Mutating an antibody Fv against Macrococcus acylphosphatase

The target is acylphosphatase from Macrococcus: MITEHIRVYGRVQGVGFRNATAKLASKFKVTGTVQNVDDFVEVFISGEYDEVKAFSDKVIKGPAPFSKVISYEIKEISFRDFKQFKQI

The starting Fv has a heavy chain (HC) and a light chain (LC), each numbered sequentially: VH: EVQLVESGGGLVQPGGSLRLSCAASGFPLSNYFIHWVRKAPGKGLEWVARILLSANMKRYADSVKGRFTISADTSKNTAYLQMNSLRAEDTAVYYCSRLNFERYKQNHYWGQGTLVTVSS VL: DIQMTQSPSSLSASVGDRVTITCRASQDITDSLAWYQEKPGKAPKLLIYSADSLLSGVPSRFSGSRSGTDFTLTISSLQPEDFATYYCQQDRSIPWTFGQGTKVEIK

This is the structural model for those sequences.
């Protein structure tokens, strides 16, 4: 079980990014959150390594049709136990 | 190797101007956040500004907004901090930095700093 | 703006001592908290990111923890090279803010 802490920058707010991310999360065995924060979208993803990596690889490509991720950060952090994947 | 070298510091009177340079080598700066951080004598660290050139994203601390302008020149691989209307409280060592959080790479790089003294 | 209240302002310690430095955020910042080490004439050095994640190459005697908006840096057994000033810094929202620093001095 691992947690990735992701920030994405670019055309990522006001374009359905959080909603698309939450819908995509249902296809993976992951928990976490997605949130607009400052000028980035923040994503926490917890789960088994392969599930987390597969999901985060799609997140950094911009899951919403009108989104464009220009830059991102991925931090491996201590495991955080979320109950579900939530849009917040 | 990745290096950042600051230059352009010096002594200036209140109300004056200086332009600091942050020359980058070992990476193309346009795709990385470049930050300016300062340390005033006898005081702590203060974040000043950042740029992500490829996204045209620039942000400033409230203490410098309207007086300082961050920019970059890709042909010289150099970031700049234009400091106008300088005040005594702007006296500090100014550092530029690149903090890097990619999967499997968690690196930080700092220059050695350049001293700005604002004094009558 | 998010204020970072760091304590103590300074402390004296001997080699081998366990040192604890605390930092409180004025609002929830999740785990968006870094710890930096600064020595005279040197650029700051990142030690810990995301409250408790140790940067590669940083000695394991350094650790961080979070409880709500309270954050702690611990040095389990102080070494001669650890005498420095330590800062917490939040990167949750602009402006990014630092605590005022904690100077760790030789007793």
């Amino acid at each position: 079980m691992i947690t990735e802490h992701i920030r994405v920058y670019g055309r990522v707010q006001g374009v359905g990014f959080r909603n698309a991310t939450a819908k995509l999360a249902s296809k993976f065995k992951v928990t976490g959150t997605v949130q607009n924060v400052d000028d980035f979208v923040e994503v926490f993803i917890s789960g088994e390594y392969d599930e987390v990596k597969a999901f985060s690889d799609k997140v950094i490509k911009g899951p919403a049709p009108f989104s464009k991720v220009i830059s991102y950060e991925i931090k491996e952090i201590s495991f955080r136990d979320f109950k579900q994947f939530k849009q917040i | 190797e990745v290096q950042l070298v600051e230059s352009g510091g010096g002594l200036v009177q209140p109300g004056g101007s200086l332009r600091l340079s942050c020359a980058a080598s070992g990476f193309p700066l346009s795709n990385y956040f470049i930050h300016w951080v300062r340390k005033a004598p006898g005081k702590g660290l203060e974040w000043v500004a950042r740029i992500l050139l490829s996204a045209n994203m620039k942000r400033y601390a409230d203490s410098v907004k309207g007086r300082f302008t961050i920019s970059a020149d890709t042909s010289k691989n150099t970031a700049y901090l234009q400091m106008n209307s300088l005040r005594a409280e702007d006296t500090a060592v100014y550092y530029c930095s690149r903090l890097n959080f990619e999967r499997y790479k968690q690196n930080h790089y700092w220059g050695q700093g350049t001293l700005v003294t604002v004094s009558s | 703006d998010i204020q970072m209240t760091q304590s103590p302002s300074s402390l004296s310690a001997s080699v081998g001592d366990r040192v604890t430095i605390t930092c409180r955020a004025s609002q929830d910042i999740t785990d968006s908290l870094a710890w930096y080490q600064e020595k005279p004439g040197k650029a700051p050095k990142l030690l810990i990111y995301s409250a408790d994640s140790l940067l590669s190459g940083v000695p394991s005697r350094f650790s961080g923890s979070r409880s709500g908006t309270d954050f702690t840096l611990t040095i389990s057994s102080l070494q001669p090279e650890d005498f420095a000033t330590y800062y917490c810094q939040q990167d949750r929202s602009i402006p990014w803010t630092f605590g005022q620093g904690t100077k760790v001095e030789i007793k």

Every structure and effect we discuss comes from a prediction model, and no binding has been measured.

We begin with HC E102L and HC Q106Y, in CDR-H3, where both original residues only graze target I74. After these mutations, the predicted affinity is about the same. L102 rests on target Y72, while Y106 lies against target K75 and hydrogen bonds to the E76 backbone. New contacts evidently need not bring a gain. The parent sequence, our best design so far, stays as it is.

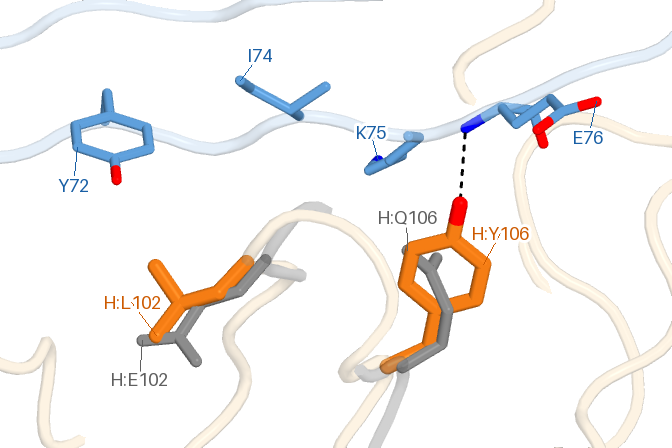
HC Q106Y and E102L near target Y72, I74, K75 and E76, with old side chains gray, new ones orange and target residues blue. Here and below, any dashes link polar atoms that lie close in one sampled model; the description keeps to bonds found in a majority of the models.

Next come LC S32P and LC Y49N. S32, in CDR-L1, hydrogen bonds to target R7, and the framework residue Y49 leans on target K75 and bonds to the E76 backbone. When these mutations enter the parent sequence, predicted binding is weakened. P32 contacts target H5 and R7 but has no hydroxyl to offer, and the shorter N49 hardly reaches K75. Either loss could be responsible, and we keep neither mutation.

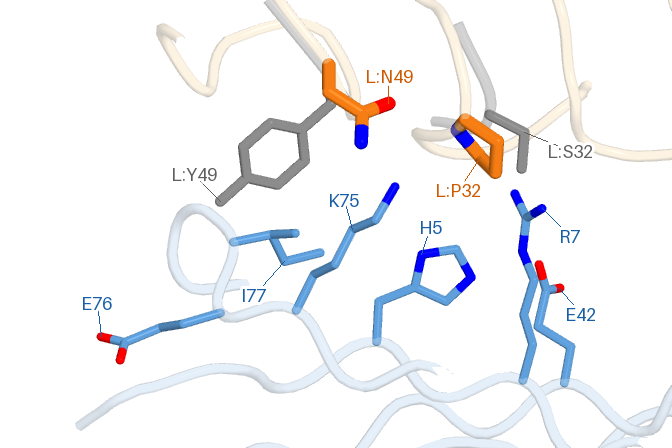
LC S32P and Y49N with target H5, R7, K75 and E76.

Now we pair HC E102L with LC T30W. E102 brushes target I74, and T30, in CDR-L1, brushes target E42 and F44. Incorporating the pair is not expected to alter affinity appreciably, so the parent sequence stands. L102 stays peripheral, and W30 settles against target F44 and I88. HC F101 loses touch with target E73, which might offset the added hydrophobic contact.

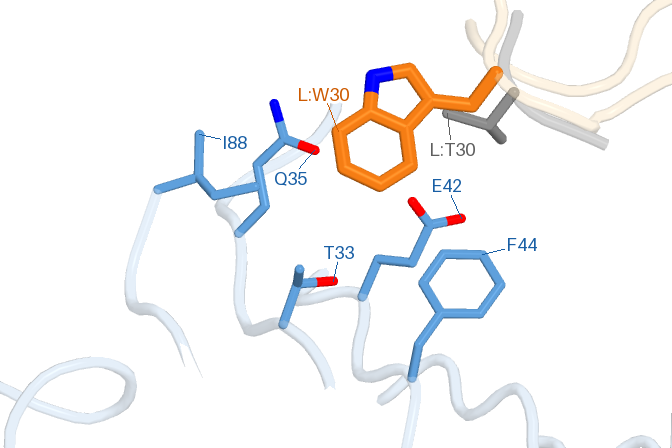
LC T30W beside target E42, F44 and I88.

Consider HC L53P, HC Q106Y and LC S32D together. L53, in CDR-H2, has no stable contact, Q106 grazes target I74, and S32 hydrogen bonds to target R7. Given these mutations, the binder is predicted to bind better, and this mutant becomes the parent sequence. D32 forms a salt bridge with R7, despite the nearby negative charge of target E42. P53 and Y106 make no lasting contact here, although HC L52 now meets target I70. The charge pair is an attractive explanation, but we cannot separate the three mutations.

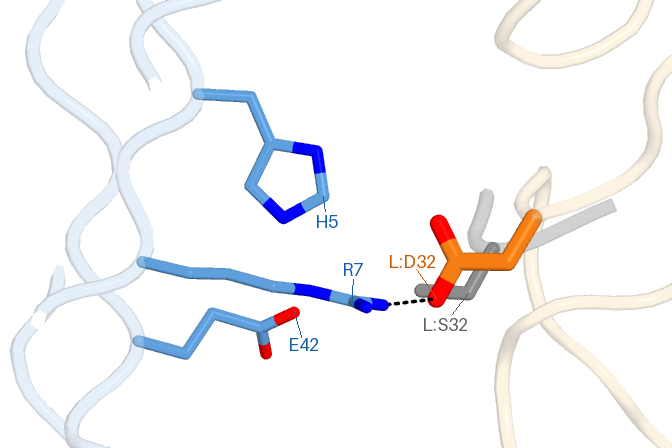
LC S32D with target H5, R7 and E42.

We turn to HC F101H, HC Y104W and LC I94T. In CDR-H3, F101 lies on target K75 and pairs backbone to backbone with I74, while Y104 hydrogen bonds to target Y49. I94, in CDR-L3, lightly touches target D38. Per the model, binding moves downward, and we discard the mutant. H101 shifts toward target Y72 and E73, W104 loses the bond to Y49, and LC D91 loses its salt bridge to K75. T94 hydrogen bonds to D38, apparently without making up for the disturbed CDR-H3.

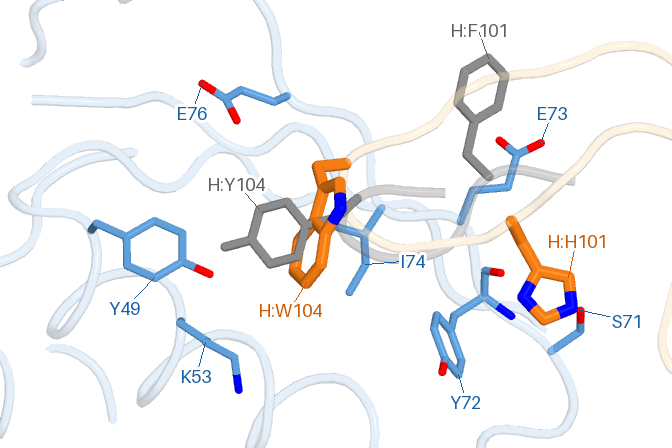
HC F101H and Y104W with target Y49, Y72, E73 and I74.

The next mutant carries LC D32T and LC S53R. D32 holds the salt bridge to target R7, and S53, in CDR-L2, skims target E76 through S78. After these mutations, the computed affinity is lower, so neither is retained. R53 reaches the E76 backbone and I77, but neutral T32 cannot pair charges with R7, and LC D31 loses its bridge to target R80. Those lost attractions probably outweigh what the arginine adds.

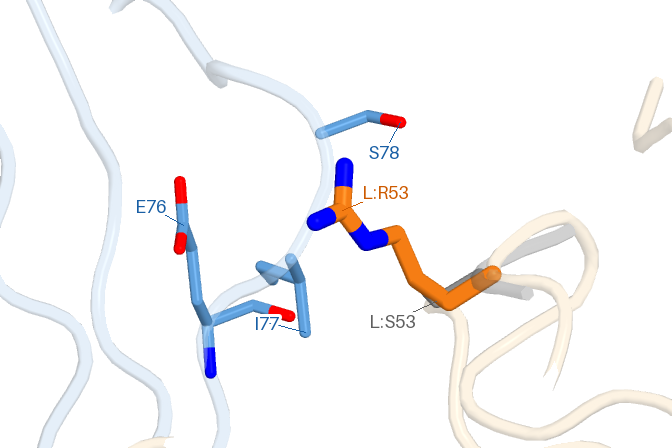
LC S53R alongside target E76, I77 and S78.

Now take HC F101I and HC R103N. F101 has its backbone bond to target I74. R103 bridges target E4 on a strand and D57 on a helix, hydrogen bonds to S56 and leans on I74. When both are introduced, predicted binding is severely weakened, and the parent sequence is unchanged. I101 stays against the strand but loses the backbone bond, N103 holds nothing steadily, and HC Y104 leaves target Y49. Asparagine plausibly lacks both the reach and the charge for this acidic site.

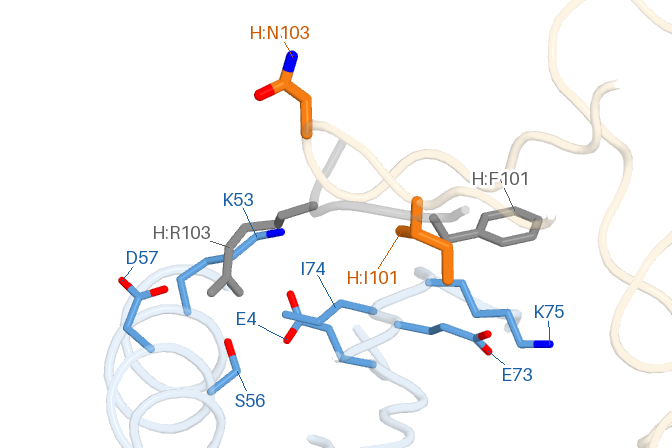
HC F101I and R103N with target E4, S56, D57 and I74.

Here we combine HC R103V with LC D91W. R103 spans target E4 and D57, while D91, in CDR-L3, has a salt bridge to target K75 and a backbone bond to R7. Incorporating these is predicted to reduce affinity sharply, and we set them aside. V103 makes only glancing contacts. W91 lies on R7 and keeps the backbone bond, but gives up the bridge. Again HC F101 and Y104 lose their usual hydrogen bonds, suggesting that R103 helps position the loop, though neither mutant changes it alone.

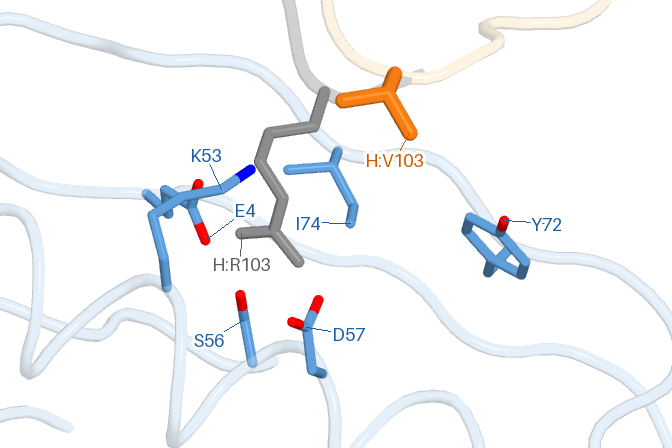
HC R103V among target E4, K53, S56, D57, Y72 and I74.

Next are LC T30D and LC S93L, in CDR-L1 and CDR-L3, where neither existing residue contacts the target consistently. With these mutations, the binder is expected to bind better, and both join the parent sequence. D30 forms a salt bridge with target R80, though it also approaches the like charge of E42. L93 nestles against target D38. Either could help, since each adds contact without sacrificing an established bond.

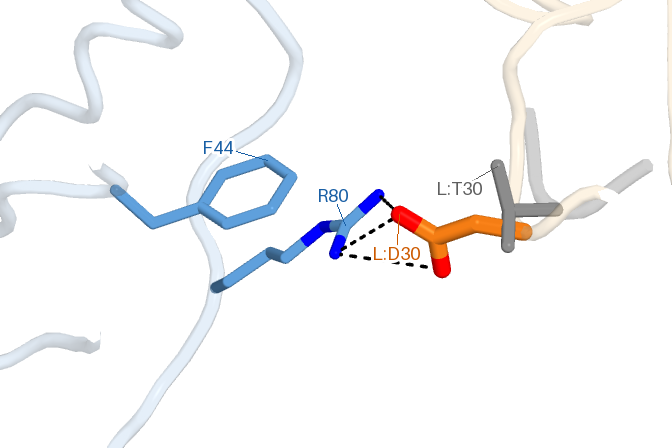
LC T30D with target F44 and R80.

We move to HC S54A and HC N100V. S54, in CDR-H2, just brushes target I70, and N100, in CDR-H3, has no stable target contact. Per the model, binding moves upward, giving us a new parent sequence. A54 still only brushes I70, and V100 stays out of contact. The contacts do not explain this gain, although an effect on loop shape is conceivable.

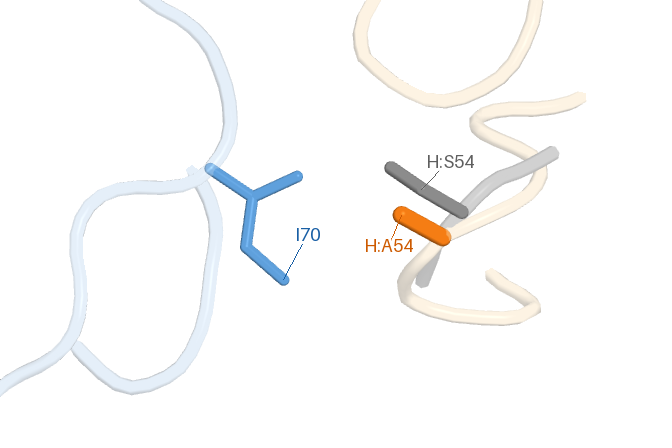
HC S54A next to target I70.

Consider HC L52T, HC E102D and LC S50T. L52, in CDR-H2, covers target I70 and S71, E102 grazes target Y72 and I74, and S50, in CDR-L2, sits against target I77. After these mutations, the predicted affinity is much lower, and none is kept. D102 and T50 behave much like their predecessors, but T52 loses I70, and HC N31 loses its backbone bond to S71. The smaller, more polar residue at HC 52 is a reasonable suspect, though an unproven one.

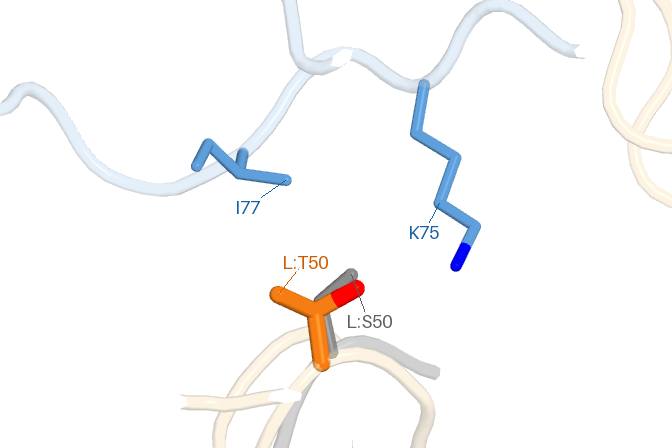
LC S50T with target K75 and I77.

Now we try HC F101L and LC D31E. F101 lies across target E73 and K75 with its backbone bonded to I74, and D31, in CDR-L1, bridges to target R80. When these enter the parent sequence, modelled binding is greatly weakened, so we drop them. Yet L101 and E31 preserve all those interactions, and the contacts leave the loss unexplained. The flat aromatic ring or the shorter acid may simply fit better.

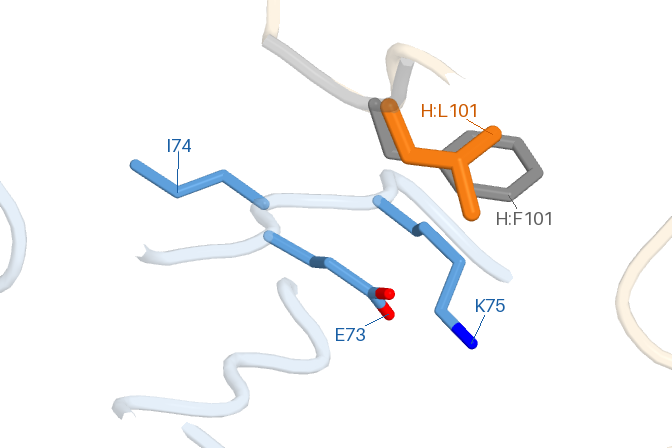
HC F101L against target E73, I74 and K75.

HC A54S and LC D30T restore two starting residues. A54 skims target I70, and D30 sits between the attraction of target R80 and the repulsion of E42. Incorporating these reversions leaves predicted affinity about the same, and the parent sequence stays. S54 still skims I70, while T30 loses both charge interactions, which may roughly cancel. This hints that LC S93L and HC N100V mattered more in the earlier gains, although neither is tested alone.

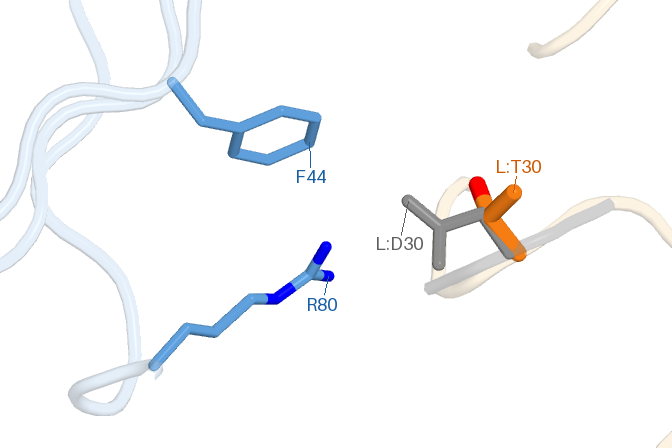
LC D30T near target F44 and R80.

Take HC Y106V with LC Y49K. In the current parent sequence, both tyrosines rest on target K75 and hydrogen bond to the E76 backbone, and Y106 also bonds to the I74 backbone. Given these mutations, the binder is predicted to bind far worse, and we keep the tyrosines. V106 falls out of contact, and K49 scarcely touches K75 or E76. The probable cost is the loss of rings that cradle the lysine and hydroxyls that reach the backbone.

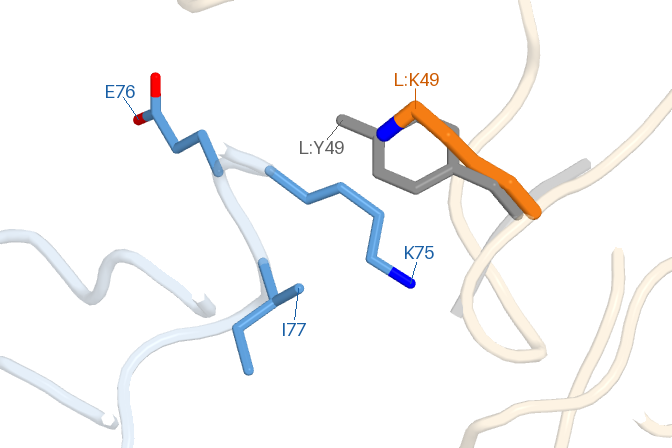
LC Y49K with target K75, E76 and I77.

We then try HC Y106W and LC S50L. Y106 bonds to the backbone of target I74 and E76, and S50 touches target I77. Per the model, binding moves steeply downward, and the mutant is not adopted. W106 lies on K75 and E76 without those hydrogen bonds, and L50 contacts target H5 as well as I77. Nearby, LC Y49, D52 and D30 lose their bonds to target E76, S78 and R80, respectively. Extra bulk seems to disrupt this polar network.

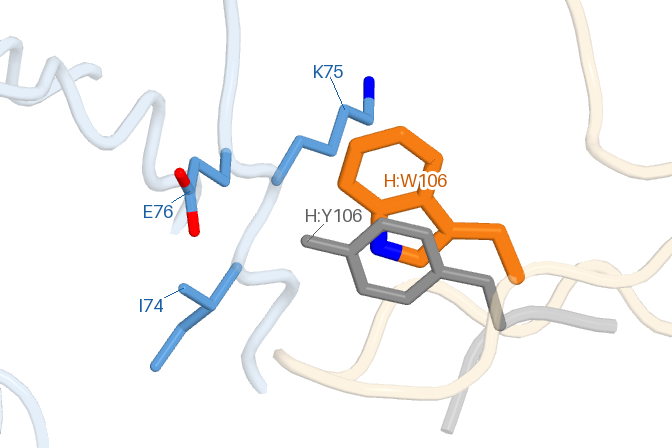
HC Y106W beside target I74, K75 and E76.

Our best design, predicted to bind far better than the start and with a confidently modelled interface, carries HC L53P, S54A, N100V and Q106Y, with LC T30D, S32D and S93L: VH: EVQLVESGGGLVQPGGSLRLSCAASGFPLSNYFIHWVRKAPGKGLEWVARILPAANMKRYADSVKGRFTISADTSKNTAYLQMNSLRAEDTAVYYCSRLVFERYKYNHYWGQGTLVTVSS VL: DIQMTQSPSSLSASVGDRVTITCRASQDIDDDLAWYQEKPGKAPKLLIYSADSLLSGVPSRFSGSRSGTDFTLTISSLQPEDFATYYCQQDRLIPWTFGQGTKVEIK

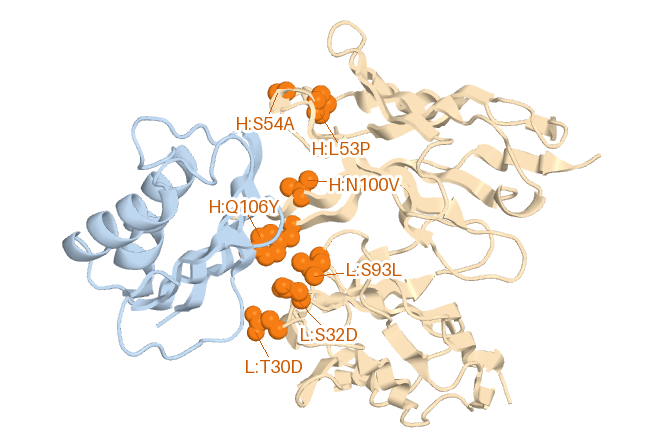
The final complex, with the target pale blue, the binder pale orange and side chains that differ from the start as orange spheres.

So what does this target want? Bearing in mind that the mutations come in groups, the predictions favor a firm hold on its strand from I70 to E76. That means leucine at HC 52, phenylalanine at HC 101, and tyrosines at HC 106 and LC 49 to flank target K75 and bond to the backbone. Beside these, HC R103 supplies a long, positive side chain for target E4 and D57, and HC Y104 a hydroxyl for target Y49.

They also favor matched charges, with aspartates at LC 31, 32 and 91 facing target R80, R7 and K75. The best design keeps HC R50 and R59 at the target's acidic D38 and D39 loop, and LC R92 at E42, though these are never varied. It also has the hydrophobic LC L93 and HC V100, while LC 30 and HC 54 appear tolerant. The predictions argue against removing the R103 or D32 charge, enlarging LC S50, or trading the key aromatic residues for lookalikes, even when the contacts seem preserved.